# Side-chain requirements of a minibinder for a cupin surface

The site on this cupin domain-containing protein from Actinomycetota poses a mixed chemical problem. Its strands present tryptophans and small aliphatic side chains beside charged residues and exposed backbone groups. A helical binder has to cover the nonpolar surface while leaving the polar groups either hydrated or paired.

Target sequence: MEHLPAEDLRWEAAPRAHFTGRVWLASLGVMPDEAGLTALAVHFEPGARTGWHHHPEGQILYVVAGTGIVADRDGRRIVAGPGDVVRTPPGVVHWHGATPEGPMTHLSLTTGGPTEWTGEPVTDADYRGGEIPPR

Starting minibinder, 71 residues: MSKEELIEEAEEVFEEVAREGAFNPIQQGFFRFMLTGFIKQYEEVDEEEEEEFERALRSFIREMREALARR

The two are predicted to dock like this:
């Protein structure tokens, strides 16, 4: 058995290769067995987001605070508030992050191995949904 | 302002969030846990890293203030 006291939680800036803007990660734990359950706390500063990615066995996001955006390649776009859960199915390529106006913090639960990044950043156009504002 | 003053602001805003019920009990527990770890680390980083951690702590504070505003 392992214990993680709150004062021992370690935060790291997210790797620039896979994130746009300032993002902070803290590991809550990794179960190294076949399941490979990974639990993270993630803080997105305003405007920050992941790149396009998927999880082999899916992902559960629990929004702790702020407003999150989760979007897939089919144009589906979810705006999630505090206390909401977003589930991304296995193999669904998506991104998530904060709004331009405010930060967002979520818990992430994944299993089945590491994140599979496409290598594609989320452009400003994709981030805003690609829509041209009305005149 | 100093590191100590920013940490004090973060703690005061968290107390206000708790007092006003701006977080539900699950949010409050998790946010307390995350903030405790972040502040402890911020106290320990050297001068080169302080600016990055300061900016992140201000982002956490902004997140709490937005929760207060949403009530």
């Amino acid at each position: 058995m392992e214990h993680l006291p709150a004062e021992d939680l370690r935060w790291e800036a997210a790797p620039r290769a896979h994130f746009t803007g300032r993002v902070w990660l803290a590991s809550l734990g990794v179960m190294p067995d076949e399941a490979g359950l990974t639990a993270l706390a993630v803080h997105f500063e305003p405007g920050a987001r992941t790149g396009w990615h998927h999880h082999p066995e899916g992902q559960i996001l629990y929004v702790v605070a702020g407003t999150g955006i989760v979007a897939d390649r089919d144009g589906r776009r979810i705006v999630a508030g505090p206390g909401d859960v977003v589930r991304t199915p296995p193999g669904v390529v998506h991104w998530h992050g904060a709004t331009p106006e405010g930060p967002m913090t979520h818990l992430s639960l994944t299993t089945g191995g590491p994140t599979e990044w496409t290598g594609e950043p989320v452009t400003d156009a994709d981030y805003r949904g690609g829509e041209i504002p009305p005149r | 302002m100093s590191k100590e003053e920013l940490i004090e602001e973060a703690e005061e805003v968290f107390e206000e969030v708790a007092r006003e019920g701006a977080f539900n009990p699950i949010q409050q527990g998790f946010f307390r846990f995350m903030l405790t770890g972040f502040i402890k680390q911020y106290e320990e980083v050297d001068e080169e890293e302080e600016e990055e951690f300061e900016r992140a702590l201000r982002s956490f504070i902004r997140e709490m203030r937005e929760a207060l505003a949403r009530r």

All structures here are predicted, and each effect on binding reflects a model's assessment of the interface rather than a measurement. Every variant is made from, and compared with, the best design so far, called the template. Edits always refer to the binder, and target residues are labelled as such.

## Helices 2 and 3 across the target strands

Variant F53Y/E66H alters helix 3, where F53 rests against target W24 and E66 grazes the target loop E101–P103. It ranks lower than the starting template. Both new side chains keep the same partners, but binder F33 loses target L28, and binder E63 loses its hydrogen bond to the target M104 backbone. A small shift in fit may be responsible.

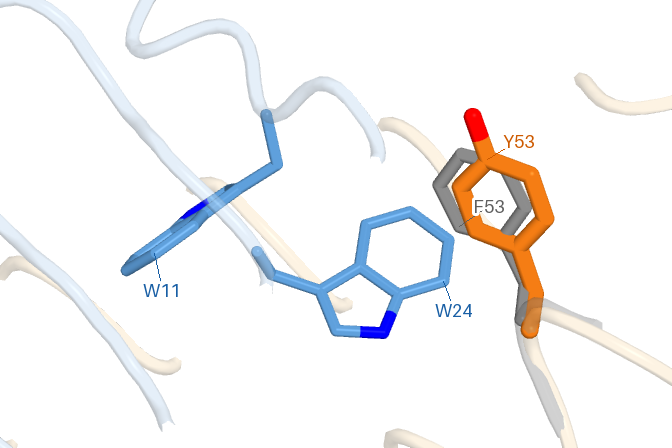
F53Y beside target W11 and W24, with the old side chain gray, the new one orange and target residues blue. Only one of the repeated predictions is pictured each time, with dashes for its possible hydrogen bonds; the discussion ignores those that don't recur across predictions.

In helix 2, Q27 hydrogen-bonds to the target V64 backbone and touches target P82, while F33 lies against target L4, A6, L9 and L28. Q27R/F33Y ranks higher and becomes the template. R27 keeps the glutamine's contacts and adds packing against target Y62 and V64. Y33 gives up target L28 but reaches target P5 and hydrogen-bonds to the target L4 backbone. Either the longer arginine or the new hydroxyl could supply the gain.

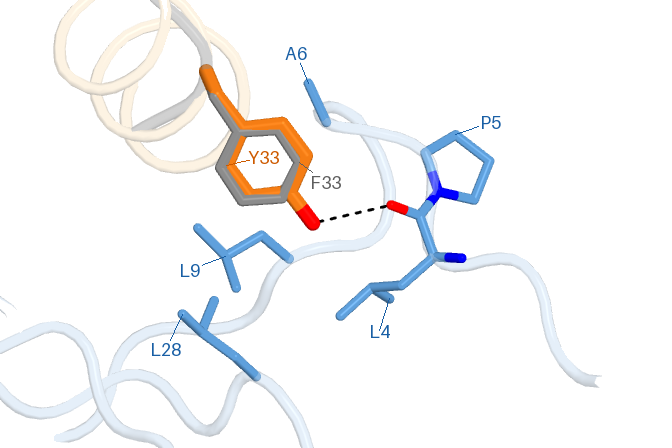
F33Y among target L4, P5, A6, L9 and L28.

## The tryptophan patch and its borders

T36V/A56R replaces two small residues, which touch target A6 and W24, respectively. The variant ranks far lower, and the binder can no longer be placed reliably. Arginine probably needs more room than exists beside the tryptophan, although the valine may contribute.

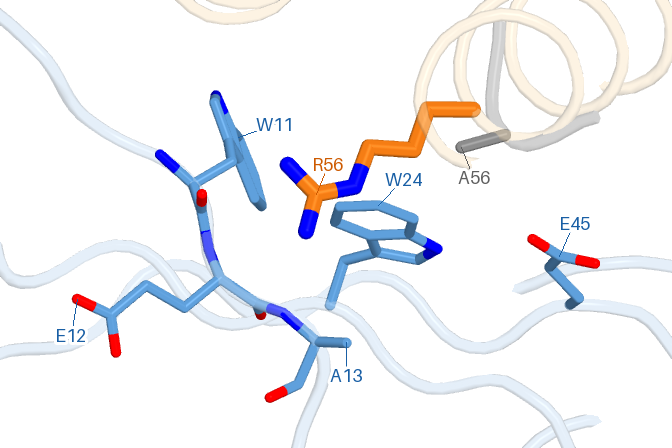
A56R overlaid on the template's pose, near target W11, W24 and E45.

Binder F38 spans target W11 and W24, and binder R62 touches target P103 while hydrogen-bonding to the target E101 backbone. With F38Y/R62V, the ranking falls far below the template's. No dependable complex emerges, possibly because a hydroxyl is costly to bury between the tryptophans.

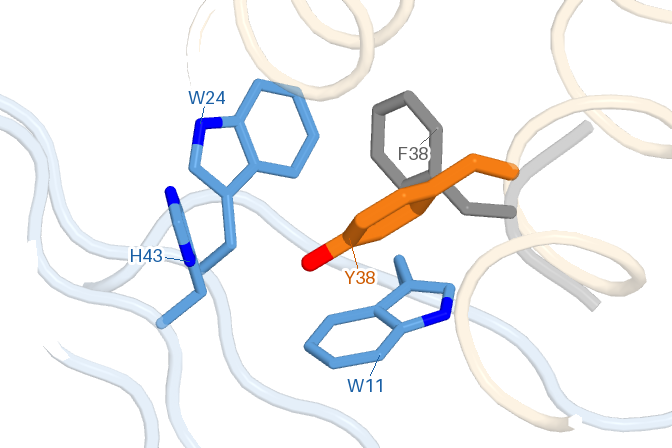
F38Y superimposed on the template's pose, with target W11, W24 and H43.

A56L/E66Y changes the alanine against target W24 and the glutamate at the fringe of target E101–P103. It ranks far lower. L56 reaches target W11, W24 and H43, while Y66 finds no lasting partner. Binder F38, however, loses target W24, and binder E52 loses its backbone hydrogen bond with target R22. Leucine appears to gain its contacts by displacing its neighbours.

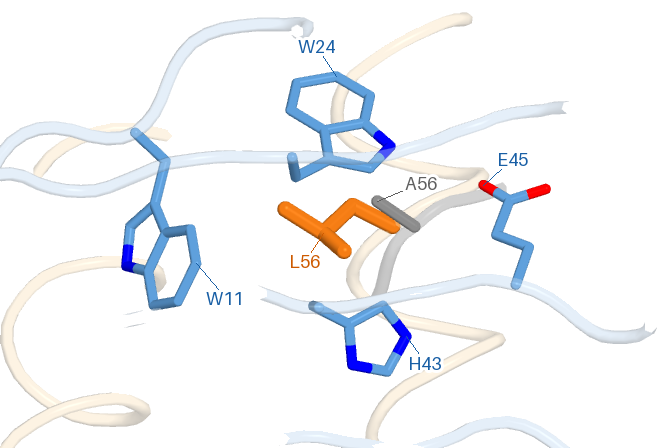
A56L with target W11, W24, H43 and E45.

Q41K/R55K involves two polar positions. Q41 lies along target R10 and W11 and hydrogen-bonds to the latter's backbone, while R55 sits against target R22 and forms a salt bridge with target E45. The pair ranks far lower and leaves the binding geometry uncertain. Because K55 preserves the charge, loss of the glutamine amide is the more plausible cause.

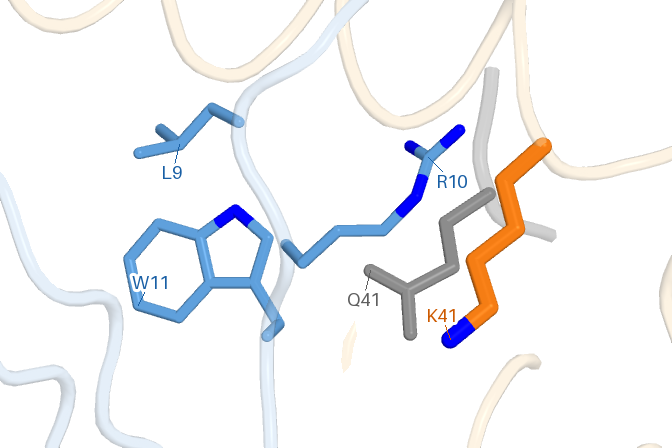
Q41K laid onto the template's pose, beside target L9, R10 and W11.

Y33F/E52D removes the hydroxyl from the tyrosine bonded to target L4 and shortens the glutamate that meets target R22 and W24. The ranking is essentially unchanged, so the template stays. F33 contacts target L4, A6 and L9 without the hydrogen bond, and D52 retains the salt bridge, backbone bond and packing of E52. Unless the edits offset each other, the hydroxyl matters little, which would point to R27 for the earlier gain.

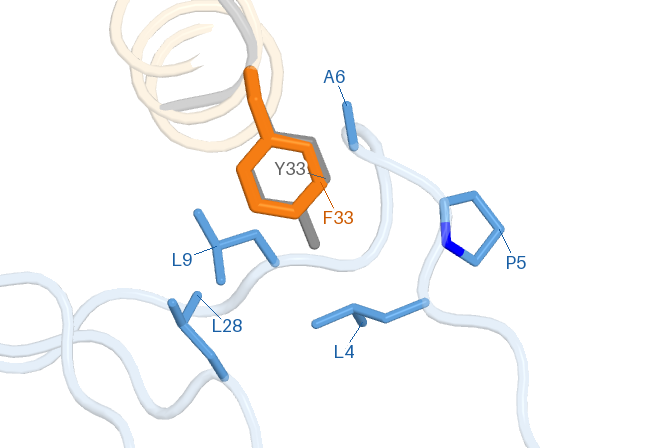
Y33F near target L4, P5, A6, L9 and L28.

## The central nonpolar face

F31K/F38Y edits the phenylalanine covering target V64 and A65 and the one spanning target W11 and W24. This variant ranks far lower, with no well-defined binding mode. A charge and a hydroxyl both seem poorly suited to these nonpolar surfaces. F38Y also appears in an earlier steep drop, so the cost of K31 itself is unknown.

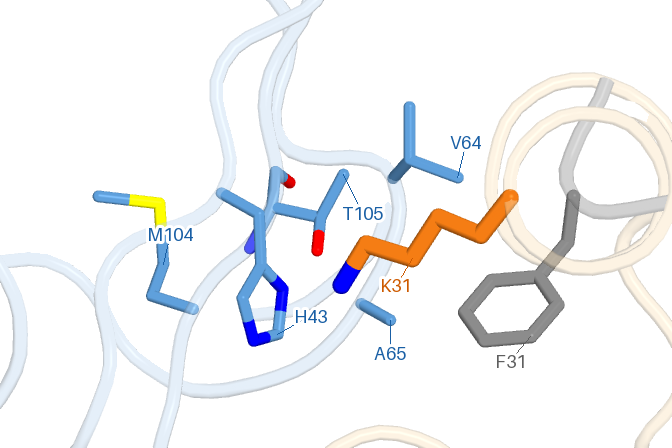
F31K overlaid on the template's pose, near target H43, V64, A65 and T105.

On helix 3, R55 lies between target R22 and E45, and F60 rests on target W11 and H43. R55G/F60K ranks far below the template, and its placement is unresolved. Lysine would put a charge where a ring covers aromatic surface, and glycine may also loosen the helix.

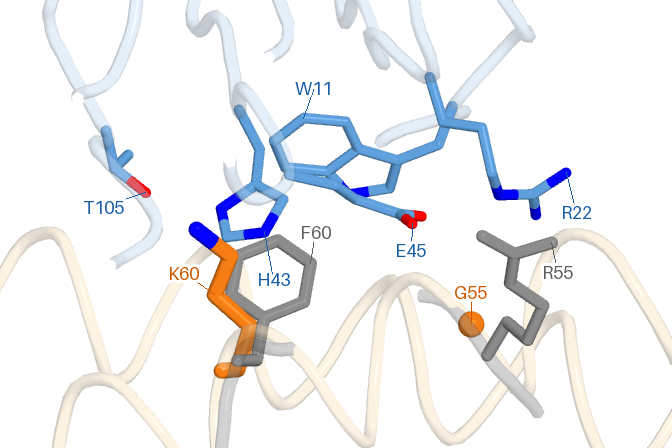
F60K and R55G laid onto the template's pose, with target W11, R22, H43, E45 and T105.

M34Y/R70A replaces a methionine seated among target W11, A41, V64 and T105, plus an arginine that hydrogen-bonds to target T67 and touches target P82. The result ranks lower. Y34 keeps the methionine's partners and adds target L28, whereas A70 has no persistent contact. Nearby, binder F30 trades target L28 for target Y62. The cost could come from repacking around a rigid ring or from losing the arginine's hydrogen bond.

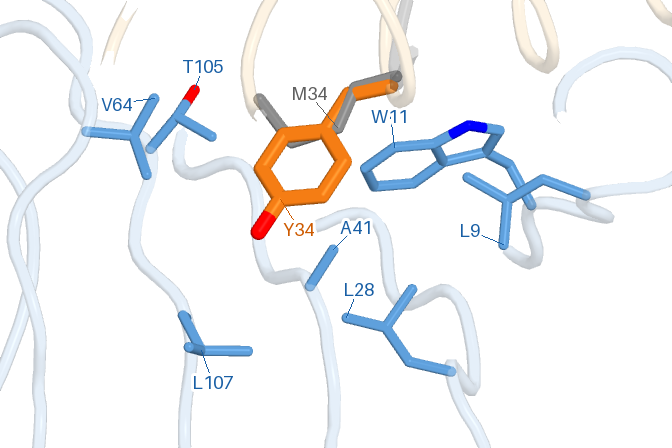
M34Y surrounded by target W11, L28, A41, V64, T105 and L107.

## Backbone contacts and the flank of target W24

Binder G37 approaches target A6 closely enough for a hydrogen bond between their backbones, and binder F53 abuts target W24. Enlarging both in G37H/F53W gives a far lower rank. The complex is too uncertain to interpret, but added bulk at either position could hold the helices away from the target.

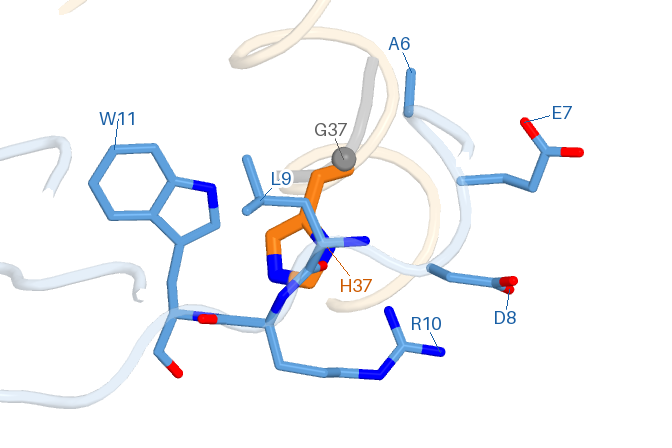
G37H superimposed on the template's pose, along target A6 through W11.

R27M/A56K changes the arginine engaging target Y62, V64 and P82, together with the alanine facing target W24. It ranks far lower and yields no trustworthy arrangement. A methionine side chain cannot donate the hydrogen bond to target V64, although crowding by K56 would also fit the other results at that position.

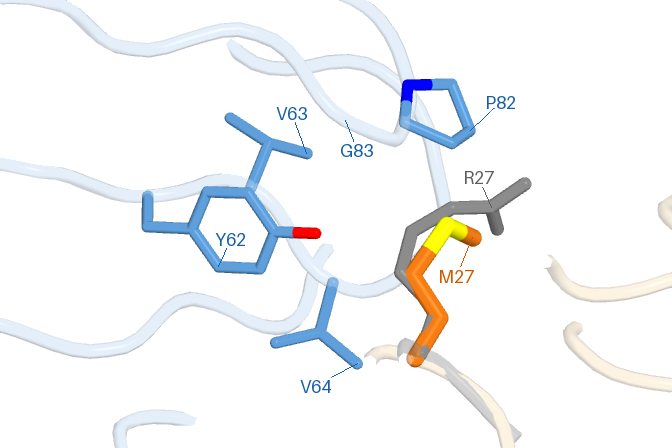
R27M beside target Y62, V63, V64, P82 and G83.

E52P/E63A removes two carboxylates. E52 contacts target R22 and W24, while E63 touches target A65 and P103 and hydrogen-bonds to target M104 and T105. The variant ranks about level with the template and is not carried forward. P52 keeps only target W24, and A63 merely brushes target A65 and P103. The lost polar bonds may be worth little more than the interactions with water that replace them.

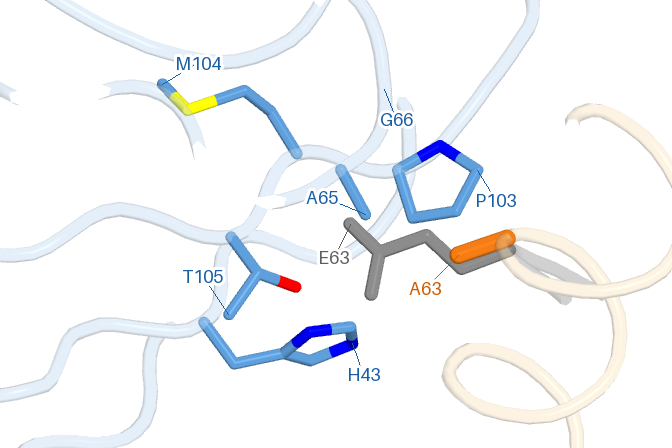
E63A near target A65, P103, M104 and T105.

Binder F38 and F53 both meet target W24, and F38 also reaches target W11. F38A/F53Q ranks far lower, without a reliable docked structure. Removing both rings probably strips much of the nonpolar cover from the tryptophans, though their shares cannot be separated.

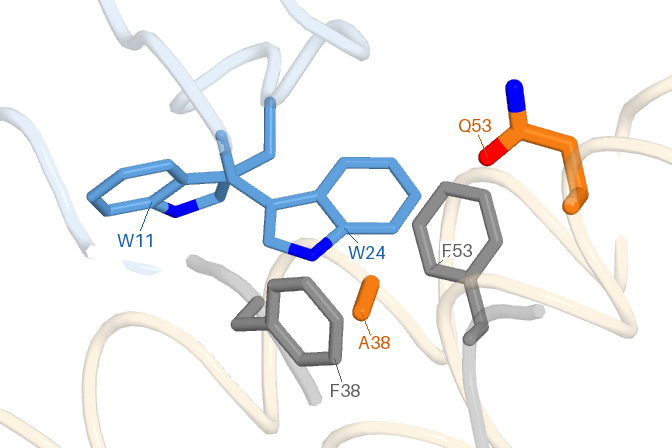
F38A and F53Q opposite target W11 and W24.

## The aliphatic patch and the polar rim

F30I/E52D alters the ring lying on target L28, V64 and L107 and the glutamate beside target R22 and W24. This combination ranks higher, and both edits enter the template. I30 holds target V64 and L107, binder M34 shifts from target V64 to target L107, and D52 preserves the glutamate's interactions. The compact isoleucine may let helix 2 settle more comfortably. E52D appears earlier in a neutral pair, which suggests F30I as the source without proving it.

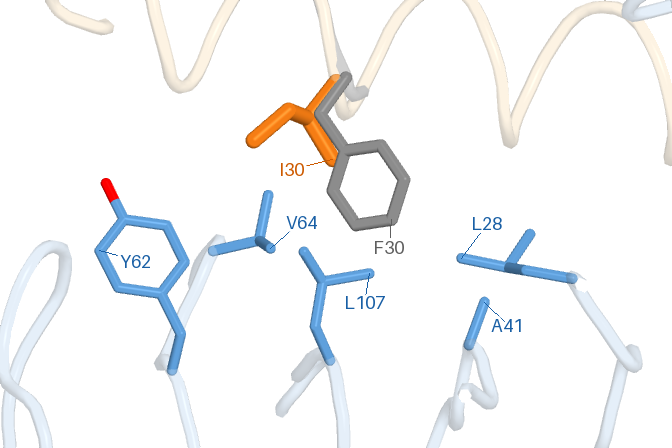
F30I among target L28, A41, Y62, V64 and L107.

R55S/R62M replaces one arginine close to the like-charged target R22 and another that engages target E101 and P103. The rank scarcely moves, and the template is retained. S55 hydrogen-bonds to target R22 and E45, M62 lies against target P46 and P103, and binder A56 gains a backbone hydrogen bond with target E45. The new interactions seem to balance those given up.

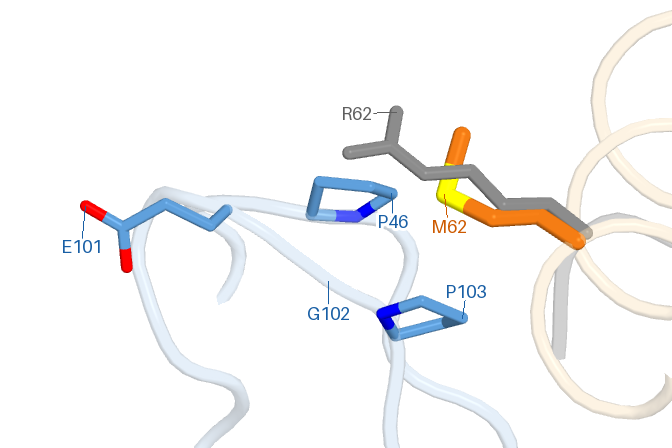
R62M beside target P46, E101, G102 and P103.

A56L/E63A combines edits to the alanine against target W24 and the glutamate bonded to target M104 and T105. It ranks lower. L56 touches target W24 and H43, and A63 makes only glancing contact. As with the previous leucine variant, binder F38 loses target W24 and binder residue 52 loses its backbone bond with target R22. That repetition, with the earlier tolerance of E63A, implicates the leucine.

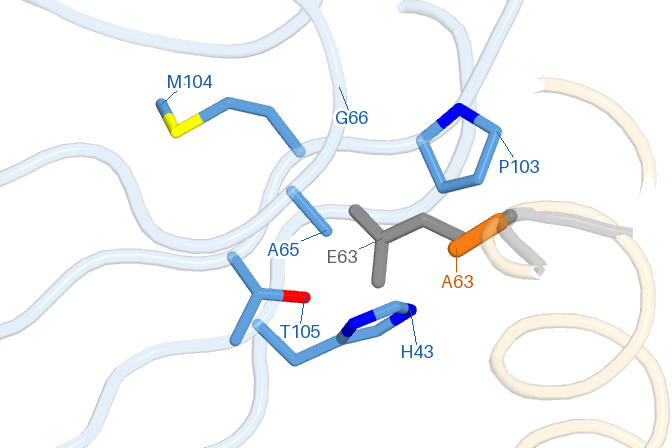
E63A with target H43, A65, P103, M104 and T105.

Q41Y/R55D exchanges the glutamine bonded to the target W11 backbone and reverses the charge next to target R22. The variant ranks far lower. D55 forms a salt bridge with target R22, and Y41 still lies along target R10 and W11, but the hydrogen bond is gone. Its loss may outweigh the new charge pair, consistent with the Q41K variant.

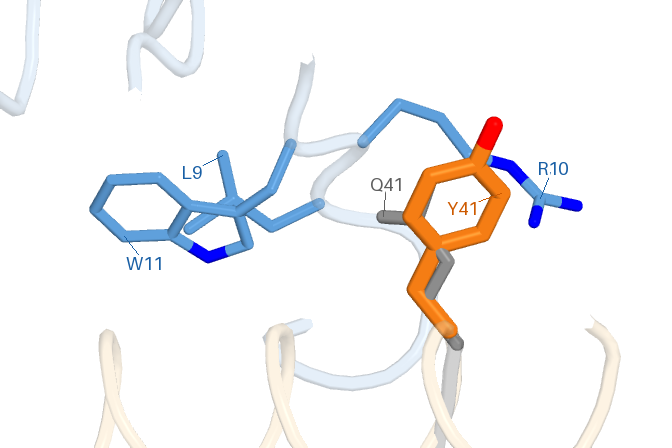
Q41Y alongside target L9, R10 and W11.

Binder E44 forms a salt bridge with target R10, and binder F53 leans on target W24. E44D/F53L ranks below the template. D44 no longer holds a target partner, while L53 still meets the tryptophan. The shorter acid may fail to reach, or leucine may cover the indole less well than a ring does.

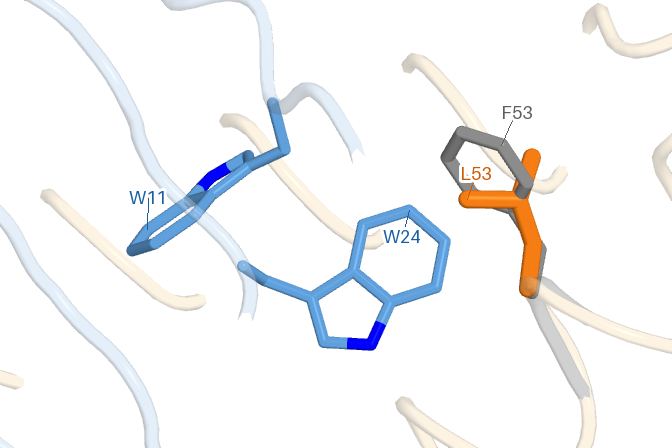
F53L next to target W11 and W24.

## The interface as a whole

The best design overall carries Q27R/F30I/F33Y/E52D. It ranks higher than the starting design, and its interface is predicted with confidence.

Final sequence: MSKEELIEEAEEVFEEVAREGAFNPIRQGIFRYMLTGFIKQYEEVDEEEEEDFERALRSFIREMREALARR

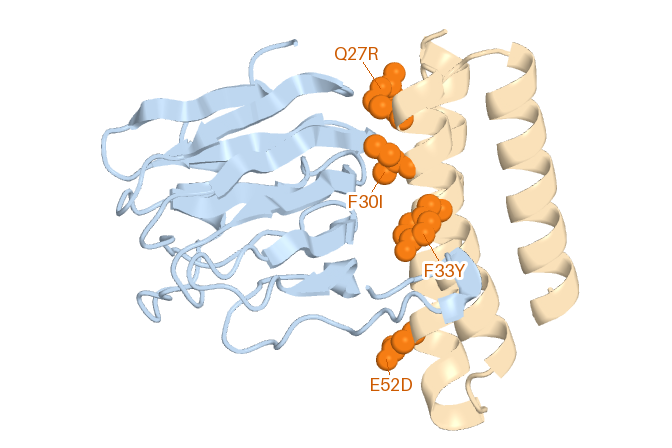
The final complex, with the target pale blue, the binder pale orange and side chains that differ from the start as orange spheres.

The predictions favor a nonpolar centre, with binder F38, F53 and F60 over target W11 and W24, and binder I30, F31 and flexible M34 over the adjoining strands. Around it they favor side chains that hydrogen-bond to the target backbone, notably binder Q41 and R27, with weaker evidence for Y33. Binder position 44 may need the length of glutamate to reach target R10. Binder positions 52, 55, 62 and 63 look more permissive, since each changes substantially in a variant of unchanged rank.

Because all edits come in pairs, these assignments are inferences. For predicted binding, the changes to avoid are enlarging binder A56 and possibly G37, adding charge or hydroxyl groups to the nonpolar centre, removing the rings beside the target tryptophans, and replacing the amide of binder Q41.